# Reshaping a nanobody against the ATP synthase epsilon chain

The target is the epsilon chain of ATP synthase from Oceanirhabdus. The site is mostly helical, with a neighbouring strand and loops completing the surface.

Target sequence: MREFNIKIISTQGTFMEDKIEEIKLKDLDGKFSILSNHEARVVFIVPCRGEVVRKSSRETLFLSFGILNVDENGDVLITCEACEWKKDIDINRSKKSKERALNRIDKNKDGIDIQRAEKALMRALARIESVS

Starting nanobody: QVQLQESGGGLVQAGGSLRLSCAASGTISLILRMGWYRQAPGKERELVASINFKGSTNYADSVKGRFTISRDNAKNTVYLQMNSLKPEDTAVYYCAVRVIINTPGIRTYLYWGQGTQVTVSS

Modelled complex:
Amino acid sequence: MREFNIKIISTQGTFMEDKIEEIKLKDLDGKFSILSNHEARVVFIVPCRGEVVRKSSRETLFLSFGILNVDENGDVLITCEACEWKKDIDINRSKKSKERALNRIDKNKDGIDIQRAEKALMRALARIESVS
Amino acid sequence: QVQLQESGGGLVQAGGSLRLSCAASGTISLILRMGWYRQAPGKERELVASINFKGSTNYADSVKGRFTISRDNAKNTVYLQMNSLKPEDTAVYYCAVRVIINTPGIRTYLYWGQGTQVTVSS
Repeated sequence: MREFNIKIISTQGTFMEDKIEEIKLKDLDGKFSILSNHEARVVFIVPCRGEVVRKSSRETLFLSFGILNVDENGDVLITCEACEWKKDIDINRSKKSKERALNRIDKNKDGIDIQRAEKALMRALARIESVS
Repeated sequence: QVQLQESGGGLVQAGGSLRLSCAASGTISLILRMGWYRQAPGKERELVASINFKGSTNYADSVKGRFTISRDNAKNTVYLQMNSLKPEDTAVYYCAVRVIINTPGIRTYLYWGQGTQVTVSS
């Protein structure tokens, strides 16, 4: 399968820069994939279990809120809040974050607090899913 | 869609007991809270008891010490044990389940059961 260049930047700096065959992520409409020769576009990413596909390997990662850009050459730039390889995810901290978020939603606090709790829940659920 | 299967109502004499059951099924990511409300003729629907995802409970003052709520997380089922029933407990009891669905974005939904009549004769 043909490769394309990808760069992923988070608030921590460059997460990866590589040539890959496919990246699988989620947006507001569900799961999507980028392959070589994909048309130019911009995609808003939601927290998800993602997958990077190379010629002979697949790697699972967590990727948080961000923007994916496919340029006219089919190369990909992602900027996101956070991303982590499966092996680096702290499952216990993720479960605690899930519980905190659920508690805040259950208490029916004001709208801004609920929105922050919902986003935190999305990140926590995606991290937990990425370790499975 | 979430579906609620209620059971356990009926007619009982004062001082008696009933056990209500409500099983939730369908497309459920997480159950945030389950419980029962009741509505007697001419009155507003009121909370009877609820239990959240951590097992924390809420009870109406009128039922404390007589009713016990519990849940079975593996079966997505909530139970209400009603002891020392009084004629004032006569009402239609509605199961209520708050669920969270992550597809995409977080959405919370409240589902109601069809209602189960509980009648306590003096």

All structures and binding outcomes here are computed, and none has been tested experimentally. Numbering runs sequentially along each chain rather than following an antibody scheme. Substitutions are always in the nanobody, and each mutant is compared with the baseline, the best design so far.

## L30F + I106Y + T108M

What do larger side chains in CDR1 and CDR3 do?

Prediction: Binding is expected to weaken. In the baseline, binder L30 rests on target K98 and L102, binder I106 on target E118, L121 and M122, and binder T108 grazes target I105. Crowding is plausible, but the mutant has no reliable placement to show it.

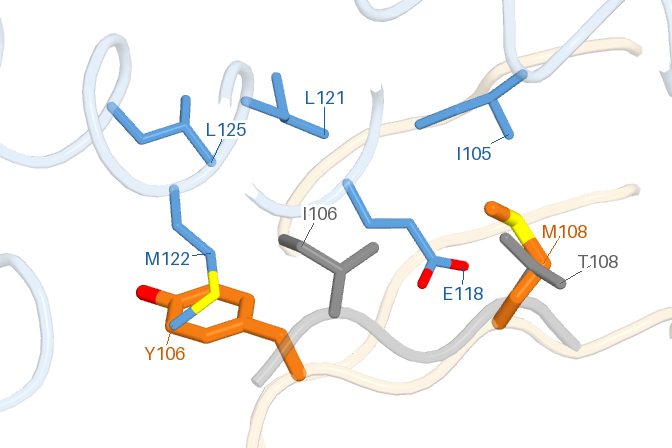
I106Y + T108M overlaid on the baseline pose near target I105, E118, L121 and M122, with old side chains gray, new ones orange and target residues blue. The close-ups each come from a single predicted structure, whose polar contacts are dashed; some don't hold up in repeat predictions, and the text doesn't count them.

## P104G

What follows when a CDR3 proline becomes glycine?

Prediction: Predicted affinity holds about level, and the baseline stays. The proline's packing against target L28 gives way to glancing contacts with target K26, D27, L28, V46 and M122. Its rigid ring appears dispensable.

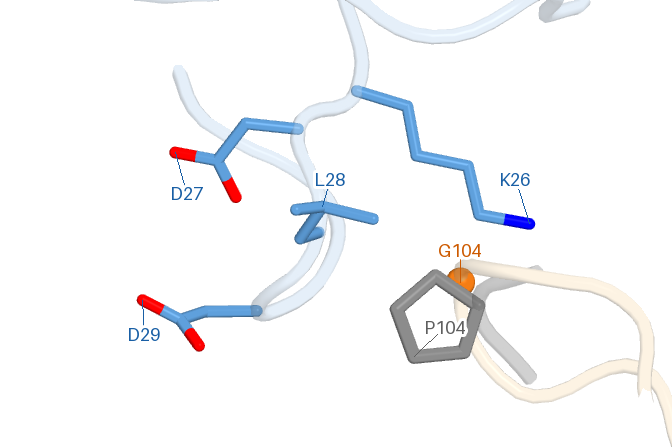
P104G beside target K26, D27, L28 and D29.

## L30P + R98P + N102Y

How do two prolines and a tyrosine fare in CDR1 and CDR3?

Prediction: This mutant is expected to be a much weaker binder, and its position is uncertain. Besides replacing binder L30, it alters binder R98 and N102, which only brush target N108 and L125, respectively. Proline restricts the backbone, so the loops may be distorted.

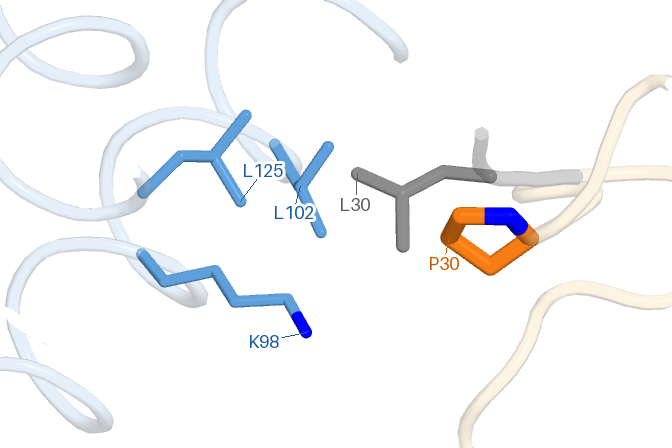
L30P overlaid on the baseline pose, with target K98, L102 and L125.

## R33F

What if a CDR1 arginine becomes aromatic?

Prediction: Predicted affinity falls sharply. Binder R33 forms a salt bridge with target D106, which phenylalanine cannot make, and no convincing complex emerges.

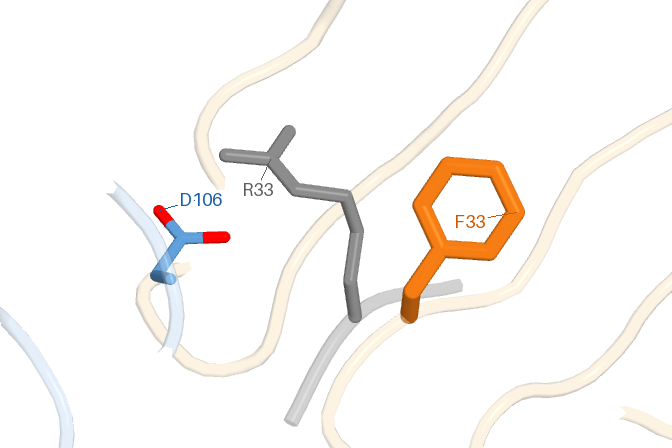
R33F beside target D106.

## R33N

And if that arginine becomes a small polar residue?

Prediction: R33N is also predicted to diminish binding greatly, leaving no dependable pose. Asparagine can donate hydrogen bonds but is short and neutral. Both substitutions at this position suggest that reaching target D106 takes a long, positive side chain.

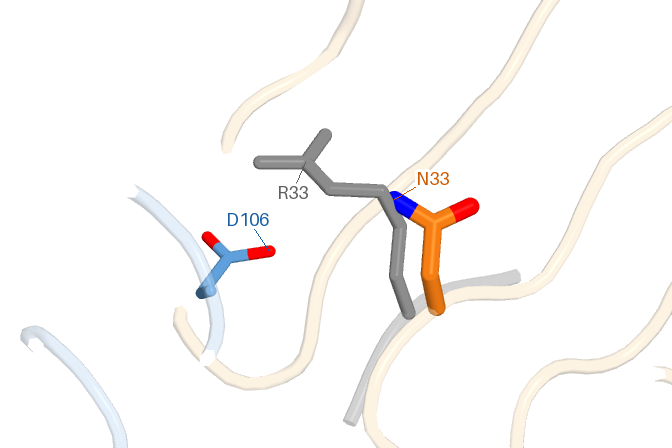
R33N beside target D106.

## L30W + L32K + P104M

What happens when two CDR1 leucines and the CDR3 proline change together?

Prediction: Expected affinity drops steeply, and the docking is unresolved. Binder L32 normally lies against target L102, I105 and D106. Lysine could pair with the aspartate, but would bring charge beside two hydrophobic residues. Tryptophan's bulk or the methionine could also be responsible.

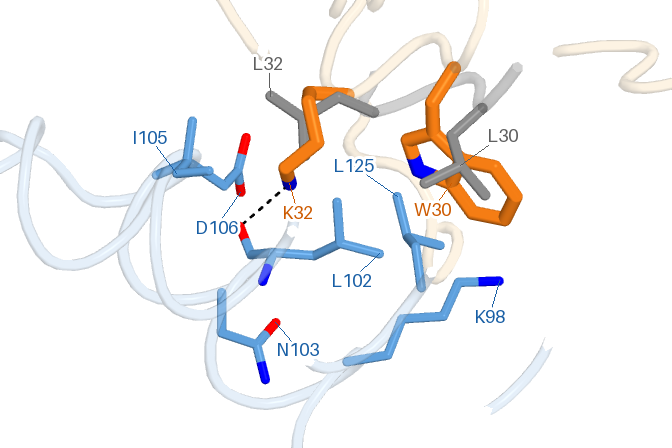
L30W + L32K near target K98, L102, I105 and D106.

## F53V + R98H + I100K

How does a smaller CDR2 residue combine with rearranged CDR3 charges?

Prediction: A far weaker binder is expected, with no trustworthy pose. Binder F53 covers target L102 and N103, while binder I100 meets target I105 and L121. Shrinking the first and charging the second may spoil hydrophobic packing, and the histidine's share is unknown.

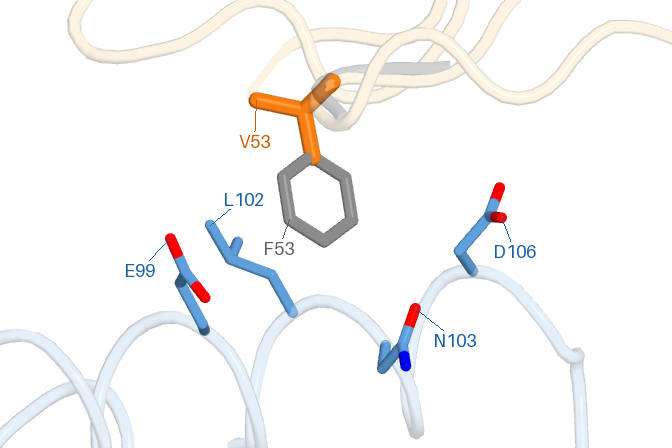
F53V overlaid on the baseline pose, with target E99, L102, N103 and D106.

## L32F + R98G + P104R

What comes of adding a ring to CDR1 and moving an arginine along CDR3?

Prediction: Predicted affinity is essentially unchanged, so the baseline stands. Binder F32 keeps target I105 and D106 but loses L102, binder G98 makes no lasting contact, and binder R104 forms a salt bridge with target D29. Elsewhere, binder T108 gains packing on target I105 and hydrogen bonds to target E118, while binder L30 leaves target K98. Gains and losses may cancel.

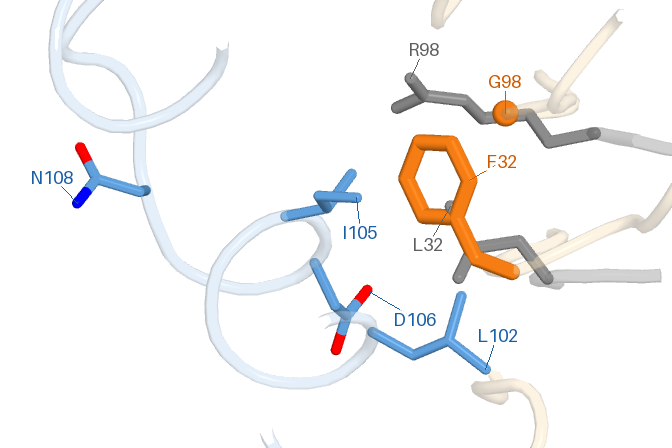
L32F + R98G near target L102, I105, D106 and N108.

## F53M + P104L + I106L

Are hydrophobic side chains in CDR2 and CDR3 interchangeable?

Prediction: These substitutions are predicted to diminish binding severely. No clear pose replaces the old packing on target L28 and the helical surface. All three new residues are nonpolar, so shape may matter as well as hydrophobicity.

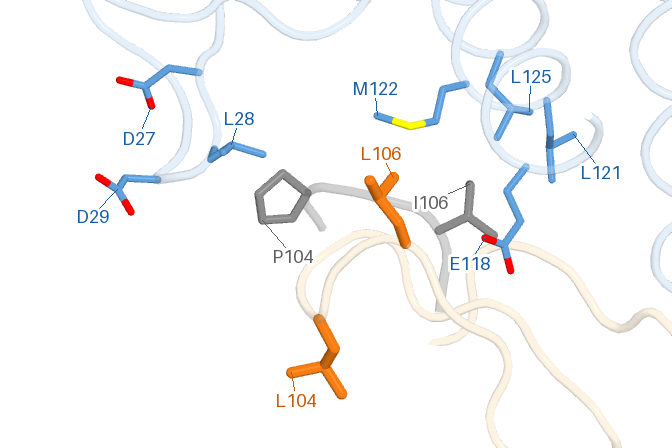
P104L + I106L overlaid on the baseline pose, near target L28, E118, L121 and M122.

## I100E + N102S + I106Y

How does a more polar CDR3 behave?

Prediction: Predicted affinity plunges, and the nanobody cannot be placed with confidence. Glutamate may be poorly suited to the nonpolar surface of target I105 and L121, especially with target E118 nearby. I106Y appears in another weaker mutant too, but never alone.

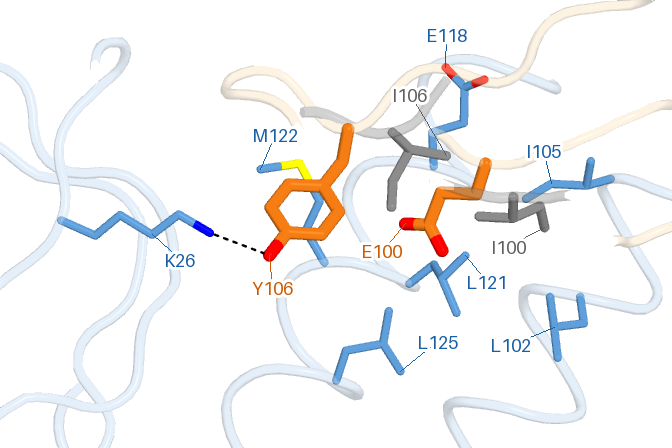
I100E + I106Y near target I105, E118, L121 and M122.

## L30M + F53L + P104H

What results from one substitution in each CDR?

Prediction: The mutant is expected to bind far more weakly, in no well-defined orientation. Binder L30 and F53 both contact target L102, so changing them together may loosen that patch. The histidine's effect cannot be separated out.

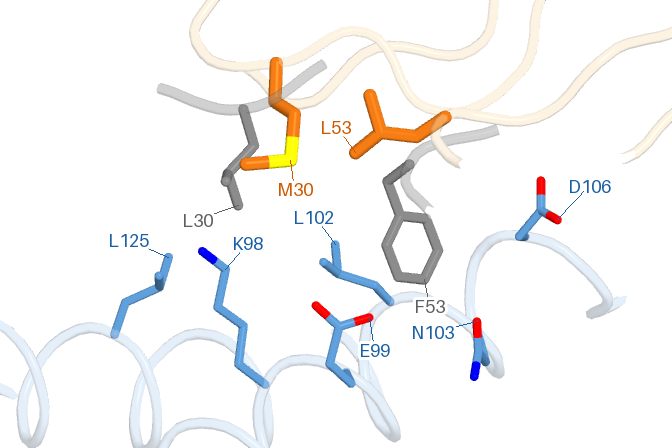
L30M + F53L around target K98, E99, L102 and N103.

## L32F + K54R + G105N

What if the CDR1 phenylalanine comes with different partners in CDR2 and CDR3?

Prediction: Predicted affinity falls a long way, with no credible pose. L32F was tolerated in other company, which casts suspicion on its partners or the combination. Binder K54 only skims target E99 and N103, and binder G105 skims target M122, so the old contacts explain little.

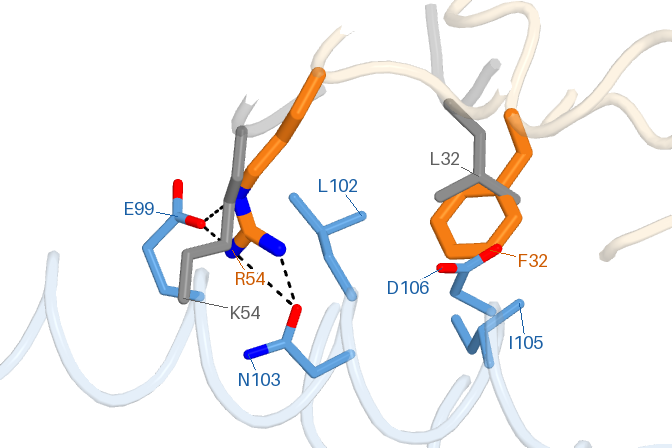
L32F + K54R near target E99, L102, N103, I105 and D106.

## G105L

What does leucine do in place of that CDR3 glycine?

Prediction: G105L is predicted to boost binding and becomes the baseline. Where glycine hardly reached target M122, leucine nestles against target L28, V46 and M122, apparently filling a hydrophobic space between loops and helix. Binder T108 also gains packing on target I105 and hydrogen bonds to target E118, while binder L30 loses target K98.

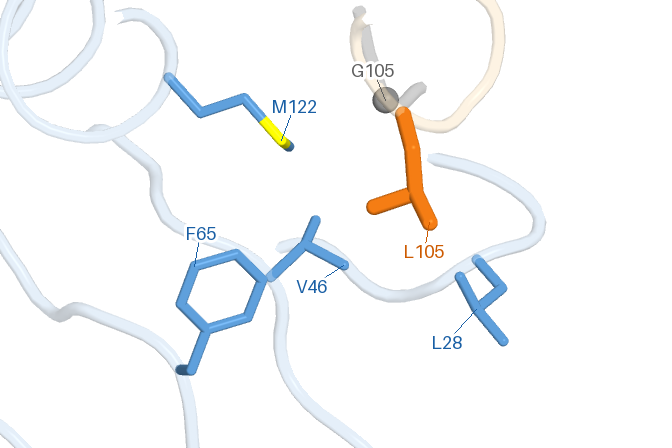
G105L among target L28, V46, F65 and M122.

## L32Y + I100M + T108D

How does the new baseline respond to tyrosine in CDR1 with methionine and aspartate in CDR3?

Prediction: A much weaker binder is expected, and its pose is unsettled. Aspartate replaces a threonine that hydrogen-bonds to target E118, so charge repulsion is plausible. The other substitutions may disturb packing on target L102, I105 and L121.

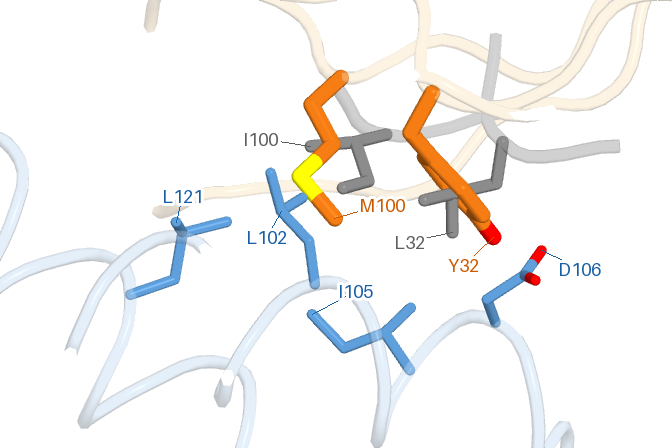
L32Y + I100M near target L102, I105, D106 and L121.

## P104V + I106V + T108A

What do three compact nonpolar residues do in CDR3?

Prediction: Predicted affinity rises, and all three are carried forward. Binder V104 keeps target L28, and binder V106 keeps target L121 and M122 while releasing E118. Binder A108 loses threonine's packing and side-chain hydrogen bond but retains the backbone bond to target E118. Binder T103 adds a backbone hydrogen bond to target K26. The loop may sit more comfortably, though no substitution can be credited alone.

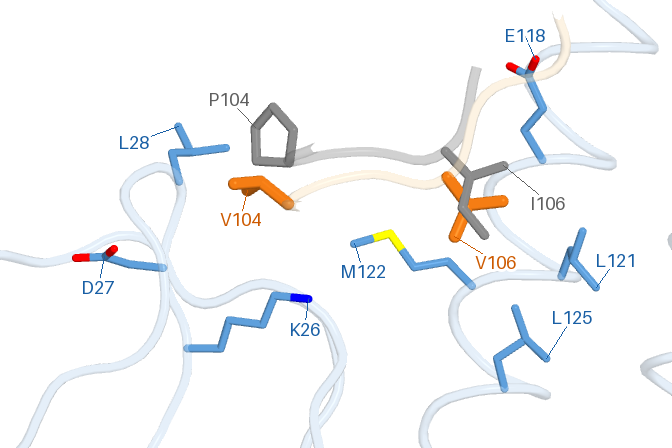
P104V + I106V near target K26, L28, E118, L121 and M122.

## L32V + R98K + N102R

How does a shorter CDR1 side chain combine with lysine and arginine in CDR3?

Prediction: This mutant is expected to be a stronger binder and takes over as the baseline. Binder R102, replacing a marginal asparagine, lies along target L125 and forms a salt bridge with target E129, despite the like charge of target K26 nearby. Binder K98 hydrogen-bonds to the backbone of target I105, and binder V32 keeps target I105 and D106 but loses L102. Binder F53 gains target E99, while binder T103 loses its bond to target K26. The new polar contacts plausibly outweigh the losses.

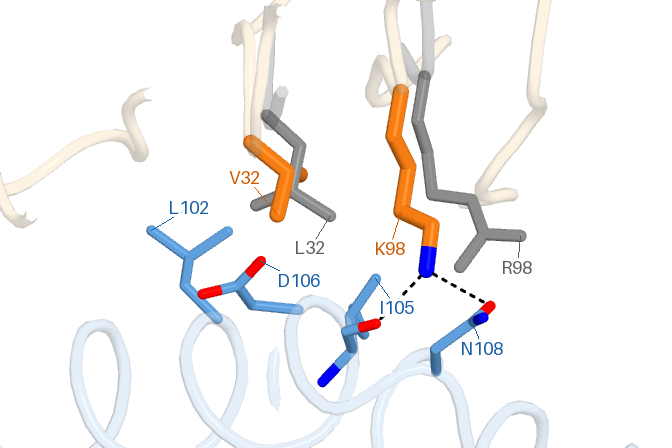
L32V + R98K near target L102, I105, D106 and N108.

## N52S + I100Y + R102M

What happens with serine in CDR2 and tyrosine and methionine in CDR3?

Prediction: The combination is predicted to diminish binding greatly and is not kept. Serine loses the hydrogen bond from binder N52 to target D106. Methionine packs against target M122 and L125 but gives up the salt bridge to target E129, and binder K54 loses its own to target E99. Tyrosine trades target L102 for packing and a hydrogen bond at target E118, which apparently does not compensate.

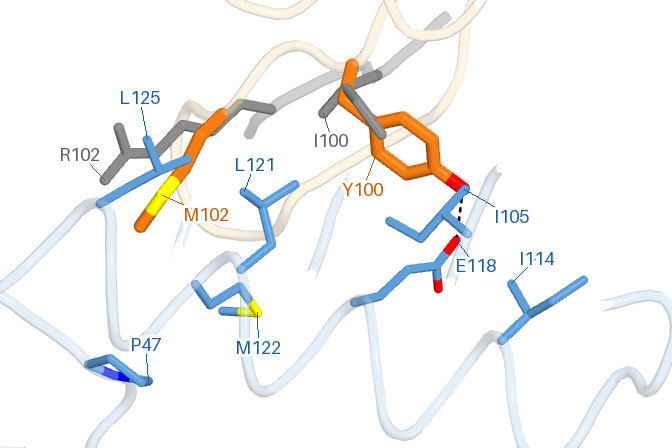
I100Y + R102M near target I105, E118, L121, M122 and L125.

## What this target wants from a binder

The best design carries L32V + R98K + N102R + P104V + G105L + I106V + T108A. It has a confidently modelled interface and is expected to be a far stronger binder than the starting nanobody.

Final nanobody: QVQLQESGGGLVQAGGSLRLSCAASGTISLIVRMGWYRQAPGKERELVASINFKGSTNYADSVKGRFTISRDNAKNTVYLQMNSLKPEDTAVYYCAVKVIIRTVLVRAYLYWGQGTQVTVSS

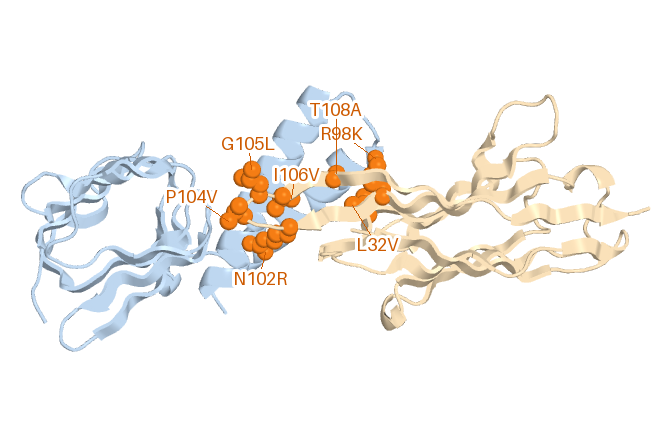
The final complex, with the target pale blue, the nanobody pale orange and side chains that differ from the start as orange spheres.

The predictions favor a hydrophobic centre. Binder L30, F53 and I100 surround target L102, binder V32 and I100 meet target I105, and binder V104, L105 and V106 cover target L28, L121 and M122. Leucine at binder position 105 is the only gain traced to a single substitution.

Around that centre, they favor positive side chains facing the target's acids. Binder R33 pairs with target D106, with support from binder N52, and has the clearest evidence. Binder K54, R102 and R107 pair with target E99, E129 and E118, respectively, while binder K98 and A108 add hydrogen bonds involving backbone atoms.

The predictions argue against replacing binder R33. More tentatively, since these substitutions come in groups, they disfavor replacing binder L30 or F53, putting charge at binder position 100, tyrosine at 106 or aspartate at 108, and trading salt bridges for extra packing.